# Reading a nanobody interface with an EthD domain-containing protein

The target, an EthD domain-containing protein: MIKVSVMYPNAQGVSFDHDYYKTTHMPLVKSKMGNALHHYTVDKGLAGGAGDAPAFVAMGHLLVDSVEAFQAAFGPHAKEIMADIPNYTNASPVIVISEVTVEKG

The starting nanobody: EVQLLESGGGEVQPGGSLRLSCAASGFTVSSRIMSWYRQAPGKQREWVSTIFSFGATYYAESVKGRFTISRDNAKNTLYLQMSSLRAEDTAVYYCATGTNILAFGTPDGQDYWGQGTLVTVKP

Computed backbone of the complex, before any changes:
Amino acid sequence: MIKVSVMYPNAQGVSFDHDYYKTTHMPLVKSKMGNALHHYTVDKGLAGGAGDAPAFVAMGHLLVDSVEAFQAAFGPHAKEIMADIPNYTNASPVIVISEVTVEKG
Amino acid sequence: EVQLLESGGGEVQPGGSLRLSCAASGFTVSSRIMSWYRQAPGKQREWVSTIFSFGATYYAESVKGRFTISRDNAKNTLYLQMSSLRAEDTAVYYCATGTNILAFGTPDGQDYWGQGTLVTVKP
């Protein structure tokens, strides 16, 4: 199981439409990836660890079986999905792909 | 100016081996996502393998266990070691690079391409 984290930096001049992101963009991603996308979260930044502004204004996290499964499901739609980004933000995302080594409920 | 130059293609018998090279200039191979693709006659260009800047490697299912992607940072060169070659591996092989990890393995997501090198596996 891997996680793809798409994190939008919080910086001066950044705008972010959280409603569009959660109601339009992320459902678009799920519709294109289908069952390969096990689940996702849509996060709104609340605070940094020192009580300061959060480093990221928003994040999306995608859980997928493997890096190869992610490529097969997301890759063919990547151009369309990334072309939607300007509809909700002027930020450039920071992207991390992680192995989920432990998941506890 | 970014340039990618493939070499090492040729004819080989089934079960044989070849090593492809891709000499890079204008950037450091260890600083980018580097990939191999191939295109058989009459088919679309398909992803073969990728090495990320930190060294992790990924393979298409059709070549997993038979092909190995690697690089030599001192020579600024990407490699594809191919073994147990089959007729369906006959194709023009391309190296490519892009900066968008979300689009790796997708031809449209690549910024620069080499000219290609032909691999023919004889019947």

The site combined a helical stretch of the target, from V67 to M82, with strand residues including I95 and I97. The nanobody's CDR3 loop covered much of it, setting I101, L102 and F104 against largely hydrophobic surface. Binder Y58 in CDR2 and framework residues W47 and K64 met the region around target V67, E68 and Q71.

Residues are numbered sequentially along each chain, not by an antibody scheme. Each mutant was compared with its parent, the best design up to that point. All structures and binding effects here were computed, and would need experiments to confirm them.

## The hydrophobic patch and its surroundings

The first mutant carried L102->P, replacing a leucine that lay against target F70, F74 and I95. It ranked far lower than the starting design, and no reliable binding pose emerged. Proline has less reach than leucine and constrains the backbone, so it probably disturbed both the packing and the loop's shape.

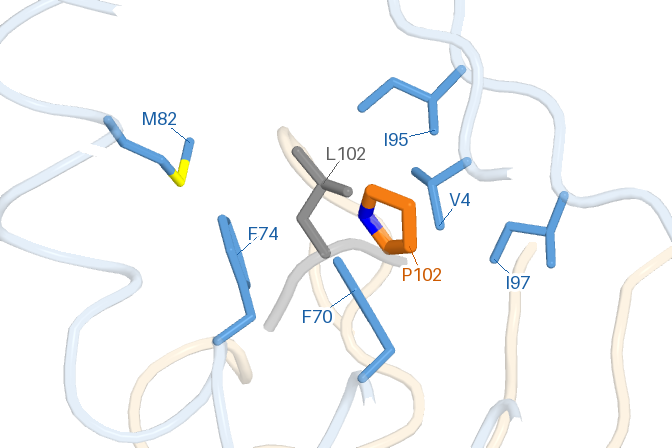
Binder L102->P is shown near target F70, F74 and I95, with the old side chain gray, the new one orange and target residues blue. The close-ups each come from a single predicted structure, whose polar contacts are dashed; a bond that most other predictions lack is treated as absent in the text.

Y58->R/L102->Q changed the same leucine along with the tyrosine that rested on target V67 and E68. This mutant also ranked far lower and could not be placed with confidence. A polar glutamine would plausibly suit the target's phenylalanines poorly, but the arginine may have contributed too.

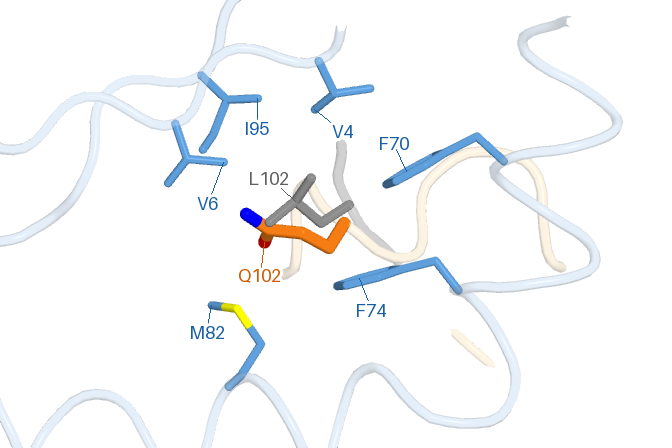
Binder L102->Q is shown among target F70, F74, M82 and I95.

A103->E replaced a CDR3 alanine that only grazed target A78 and M82. The mutant ranked higher and became the parent. Glutamate packed against M82, suggesting that the carbon stem of a longer side chain covered surface that alanine could hardly reach.

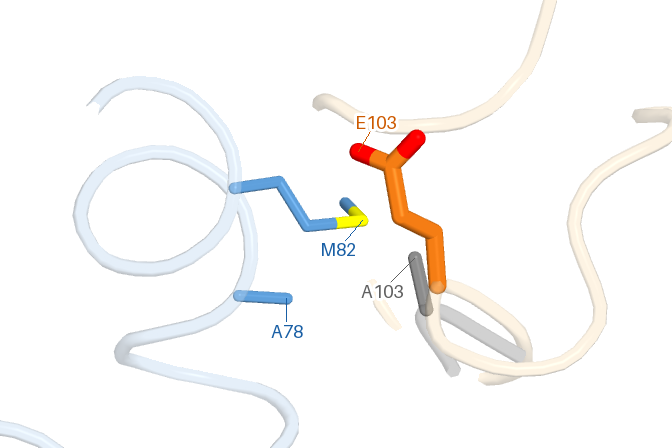
Binder A103->E is shown beside target A78 and M82.

G105->N/D108->S altered two CDR3 residues that made backbone hydrogen bonds in this parent: G105 to target Q71, and D108 to target K79, against which it also packed. The pair ranked far lower, leaving no dependable pose. Asparagine may have crowded a turn that needed glycine, or serine may have loosened the contact with K79; the effects could not be separated.

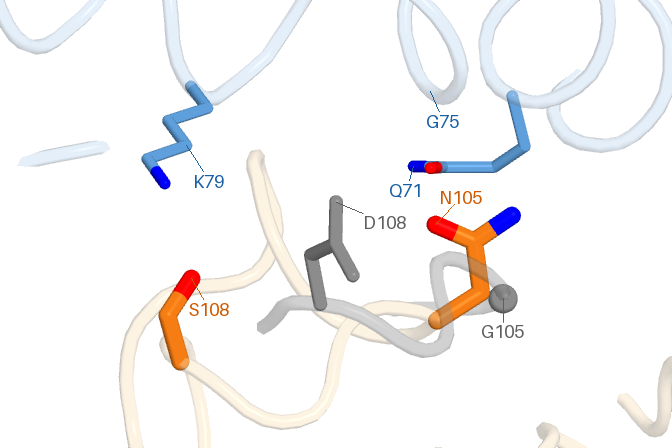
Binder G105->N/D108->S is shown with target Q71, G75 and K79.

Y58->W/L102->W put tryptophans where tyrosine had touched target V67 and E68 and where leucine now touched F70, F74, M82 and I95. The ranking fell far below the parent's, and the model settled on no convincing complex. Tryptophan is hydrophobic, but its bulk may have been too much for either site.

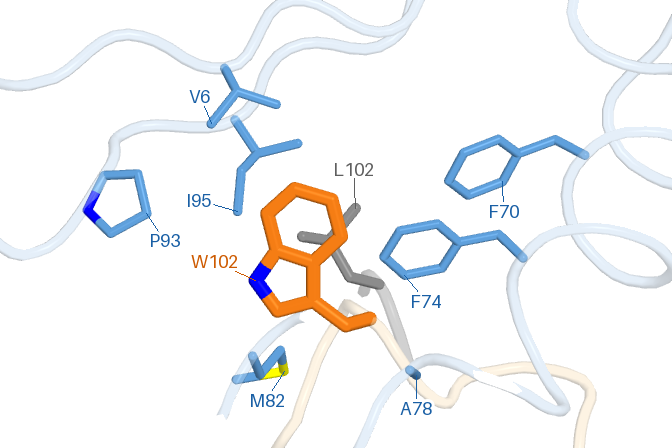
Binder L102->W is shown among target F70, F74, M82 and I95.

## CDR3 along the helical rim

N100->R exchanged an asparagine that, in this parent, only brushed target M82 and I95. The mutant ranked about the same, so the parent stayed. Arginine found no lasting partner on the target, which suggested that this position contributed little to the interface.

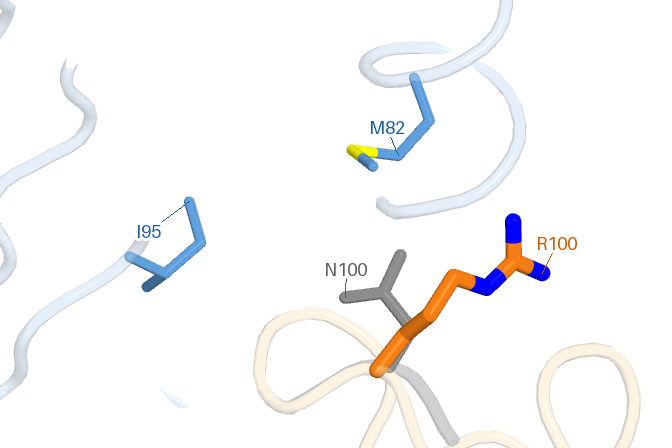
Binder N100->R is shown near target M82 and I95.

E103->Y replaced the glutamate lying against target M82. It ranked roughly level with the parent and was not kept. Tyrosine spread over target A78, K79 and M82, and binder T106 gained a hydrogen bond to the backbone of target G75. Both glutamate and tyrosine reached M82, which may have been what mattered; the added contacts brought no evident benefit.

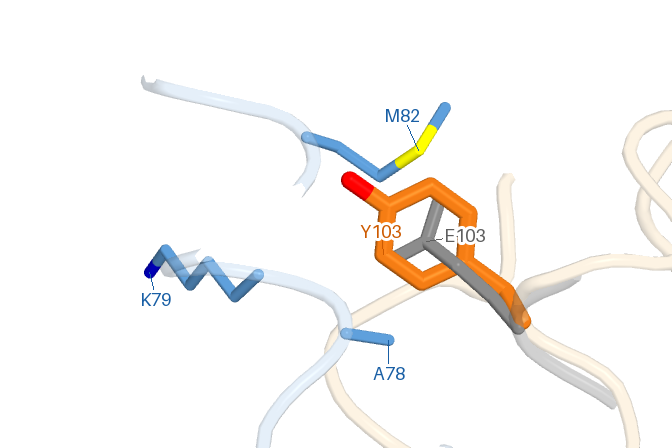
Binder E103->Y is shown with target A78, K79 and M82.

T106->Q lengthened a CDR3 side chain that sat on target G75. This mutant ranked higher, and the edit joined A103->E in the parent. Glutamine kept the G75 contact and extended to P76. A glycine leaves the helix backbone exposed, and a slender, flexible side chain probably lay well along that shallow surface.

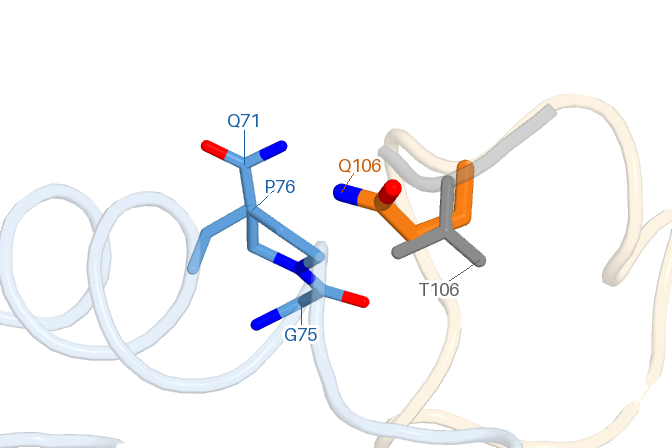
Binder T106->Q is shown beside target Q71, G75 and P76.

## The CDR2 edge and the CDR3 core

Y58->M replaced the aromatic ring on target V67 and E68 with a flexible, nonpolar chain. The mutant ranked far lower and had no trustworthy pose. Methionine apparently could not stand in for the ring in this parent. Because an edit at 58 could do this alone, the earlier paired losses could not be blamed solely on position 102.

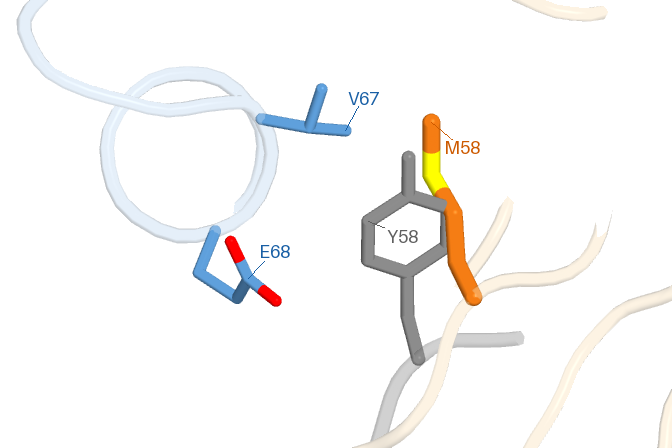
Binder Y58->M is shown with target V67 and E68.

I101->V/L102->I shortened the residue on target I95 and I97 and moved the branch point of the one on F70, F74, M82 and I95. It ranked lower and was dropped. I102 retained the leucine's partners, whereas V101 scarcely reached the two strand isoleucines. Lost packing at 101 was the likelier cause, although neither edit was tested alone.

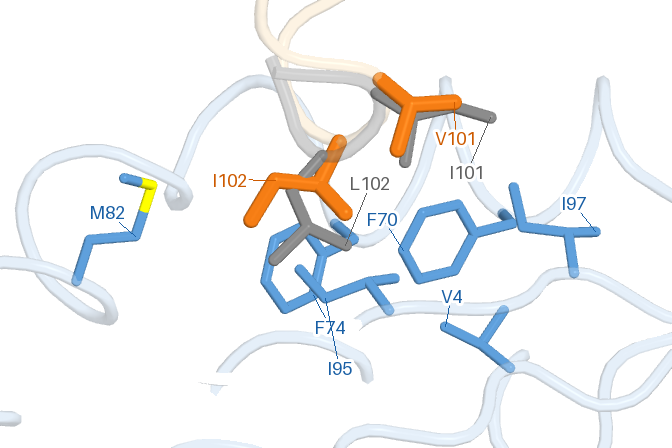
Binder I101->V/L102->I is shown against target F70, F74, M82, I95 and I97.

Y58->G/Y59->R removed the ring on target V67 and E68 and replaced the neighboring tyrosine, which had no persistent target contact. The mutant ranked higher, and both edits were carried forward. G58 hardly met the target, but R59 formed a salt bridge and a backbone hydrogen bond with E68, while binder K64 lost its own bridge to that residue. Binder F52 now packed against target V67, and binder F104 against target F70. Glycine may have made room for a closer fit while arginine supplied a complementary charge, but the gain belonged to the pair.

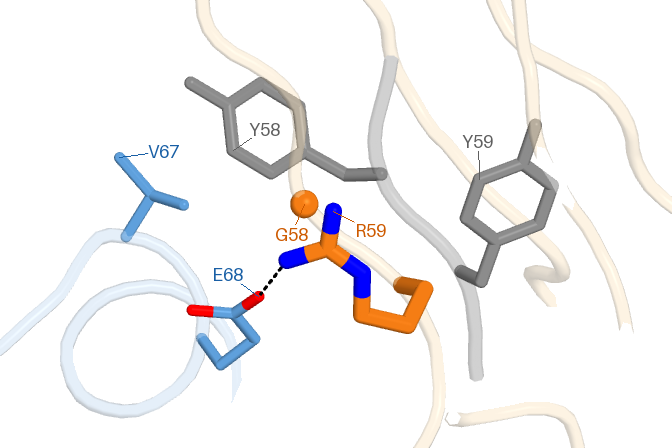
Binder Y58->G/Y59->R is shown beside target V67 and E68.

R59->Y/E103->G removed the arginine paired with target E68 and the glutamate that, by this stage, lay on target K79 and M82 and formed a salt bridge with K79. It ranked far lower, with no credible placement on the target. Losing salt bridges at both ends of the site was a plausible cause, as was lost packing on M82.

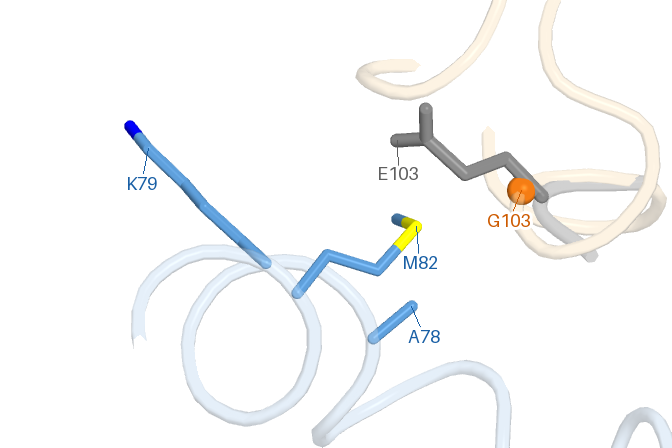
Binder E103->G is shown with target A78, K79 and M82.

G58->F put a ring where glycine only skimmed target V67 and E68. The result ranked lower than the parent. Phenylalanine packed against both residues, but binder R59 lost its backbone hydrogen bond to E68, and binder F52 and F104 lost their respective contacts with V67 and F70. With R59 present, a ring at 58 seemed to obstruct more useful interactions than it supplied.

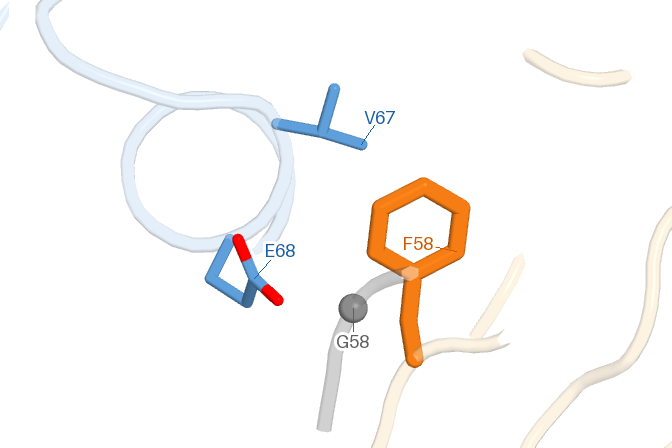
Binder G58->F is shown next to target V67 and E68.

## The flanks of the loops

D108->E added a methylene to the aspartate that leaned on target K79 and made a backbone hydrogen bond to it. The ranking was essentially unchanged, and the parent was retained. E108 held no consistent target contact, and binder L102 lost touch with target M82. These contacts were apparently dispensable here, though why their loss cost so little was unclear.

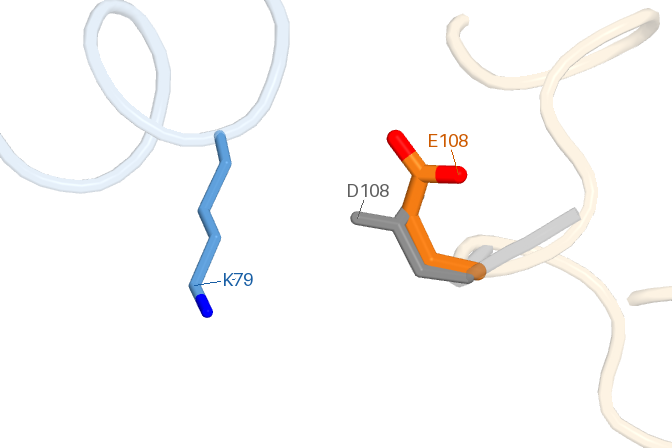
Binder D108->E is shown near target K79.

F54->T replaced a CDR2 phenylalanine that made no sustained contact with the target. The mutant ranked higher and became the parent. Threonine made no such contact either, so the interface contacts did not explain the gain.

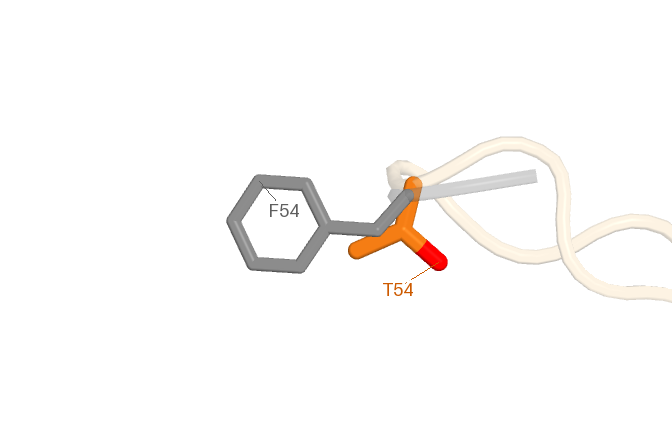
Binder F54->T is shown with no target residue near enough to draw.

Q106->Y placed an aromatic ring where glutamine lay across target G75 and P76. This mutant ranked far lower. Tyrosine kept only G75, and target K79 lost both its salt bridge with binder E103 and its backbone hydrogen bond from binder D108. The rigid ring may have shifted the surrounding loop away from the helix.

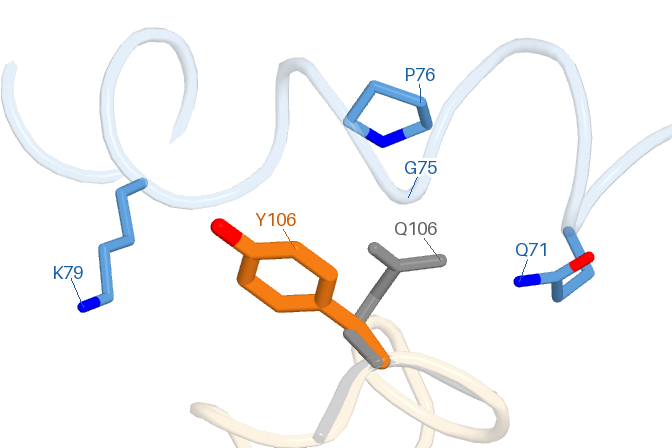
Binder Q106->Y is shown with target Q71, G75, P76 and K79.

G109->P changed a CDR3 glycine that made only glancing contact with target K79. It ranked far below the parent. Proline did not steadily engage the target, and neighboring binder D108 lost its hydrogen bond and packing with K79. Since D108->E had shed those contacts without a clear penalty, a distorted loop backbone was the more likely explanation.

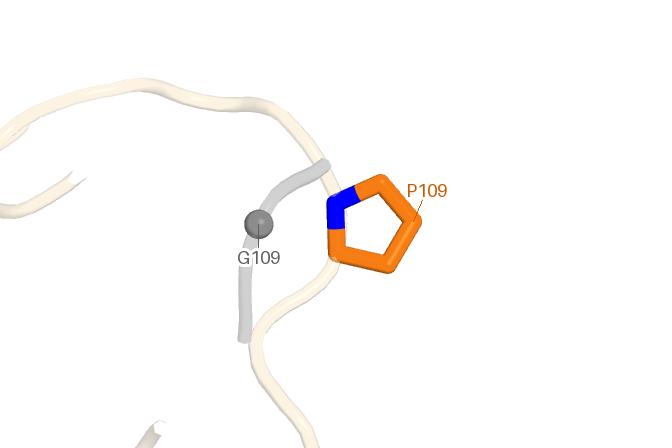
Binder G109->P is shown with the old binder laid onto the new pose and no target residue close enough to draw.

## The whole interface

The best design carried F54->T/Y58->G/Y59->R/A103->E/T106->Q. It ranked far higher than the start, and its interface was predicted with confidence.

Its sequence: EVQLLESGGGEVQPGGSLRLSCAASGFTVSSRIMSWYRQAPGKQREWVSTIFSTGATGRAESVKGRFTISRDNAKNTLYLQMSSLRAEDTAVYYCATGTNILEFGQPDGQDYWGQGTLVTVKP

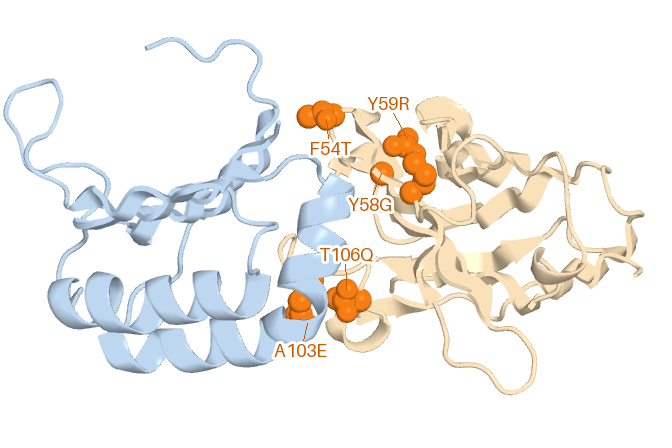
The final complex is shown with the target pale blue, the binder pale orange and the side chains that differ from the start as orange spheres.

The predictions favored a hydrophobic center of closely matched shape: binder I101 on target I95 and I97, L102 on F70, F74, M82 and I95, and F104 on V67, F70 and Q71. Binder W47 and the backbone of G105 also met target Q71. Along the rim, they favored a side chain at 103 long enough to reach target M82, with glutamate and tyrosine about equal, and a flexible glutamine at 106 over target G75 and P76. In CDR2 they preferred glycine at 58 together with arginine at 59 facing target E68, with binder F52 on target V67. Threonine was preferred to phenylalanine at 54 for no visible reason.

The predictions argued against proline at 102 or 109, tyrosine at 106, methionine at 58 beside Y59, and phenylalanine at 58 beside R59. More tentatively, because those edits came in pairs, they also discouraged shortening I101, making 102 polar or bulky, stripping the side chain from 103, and adding one at 105.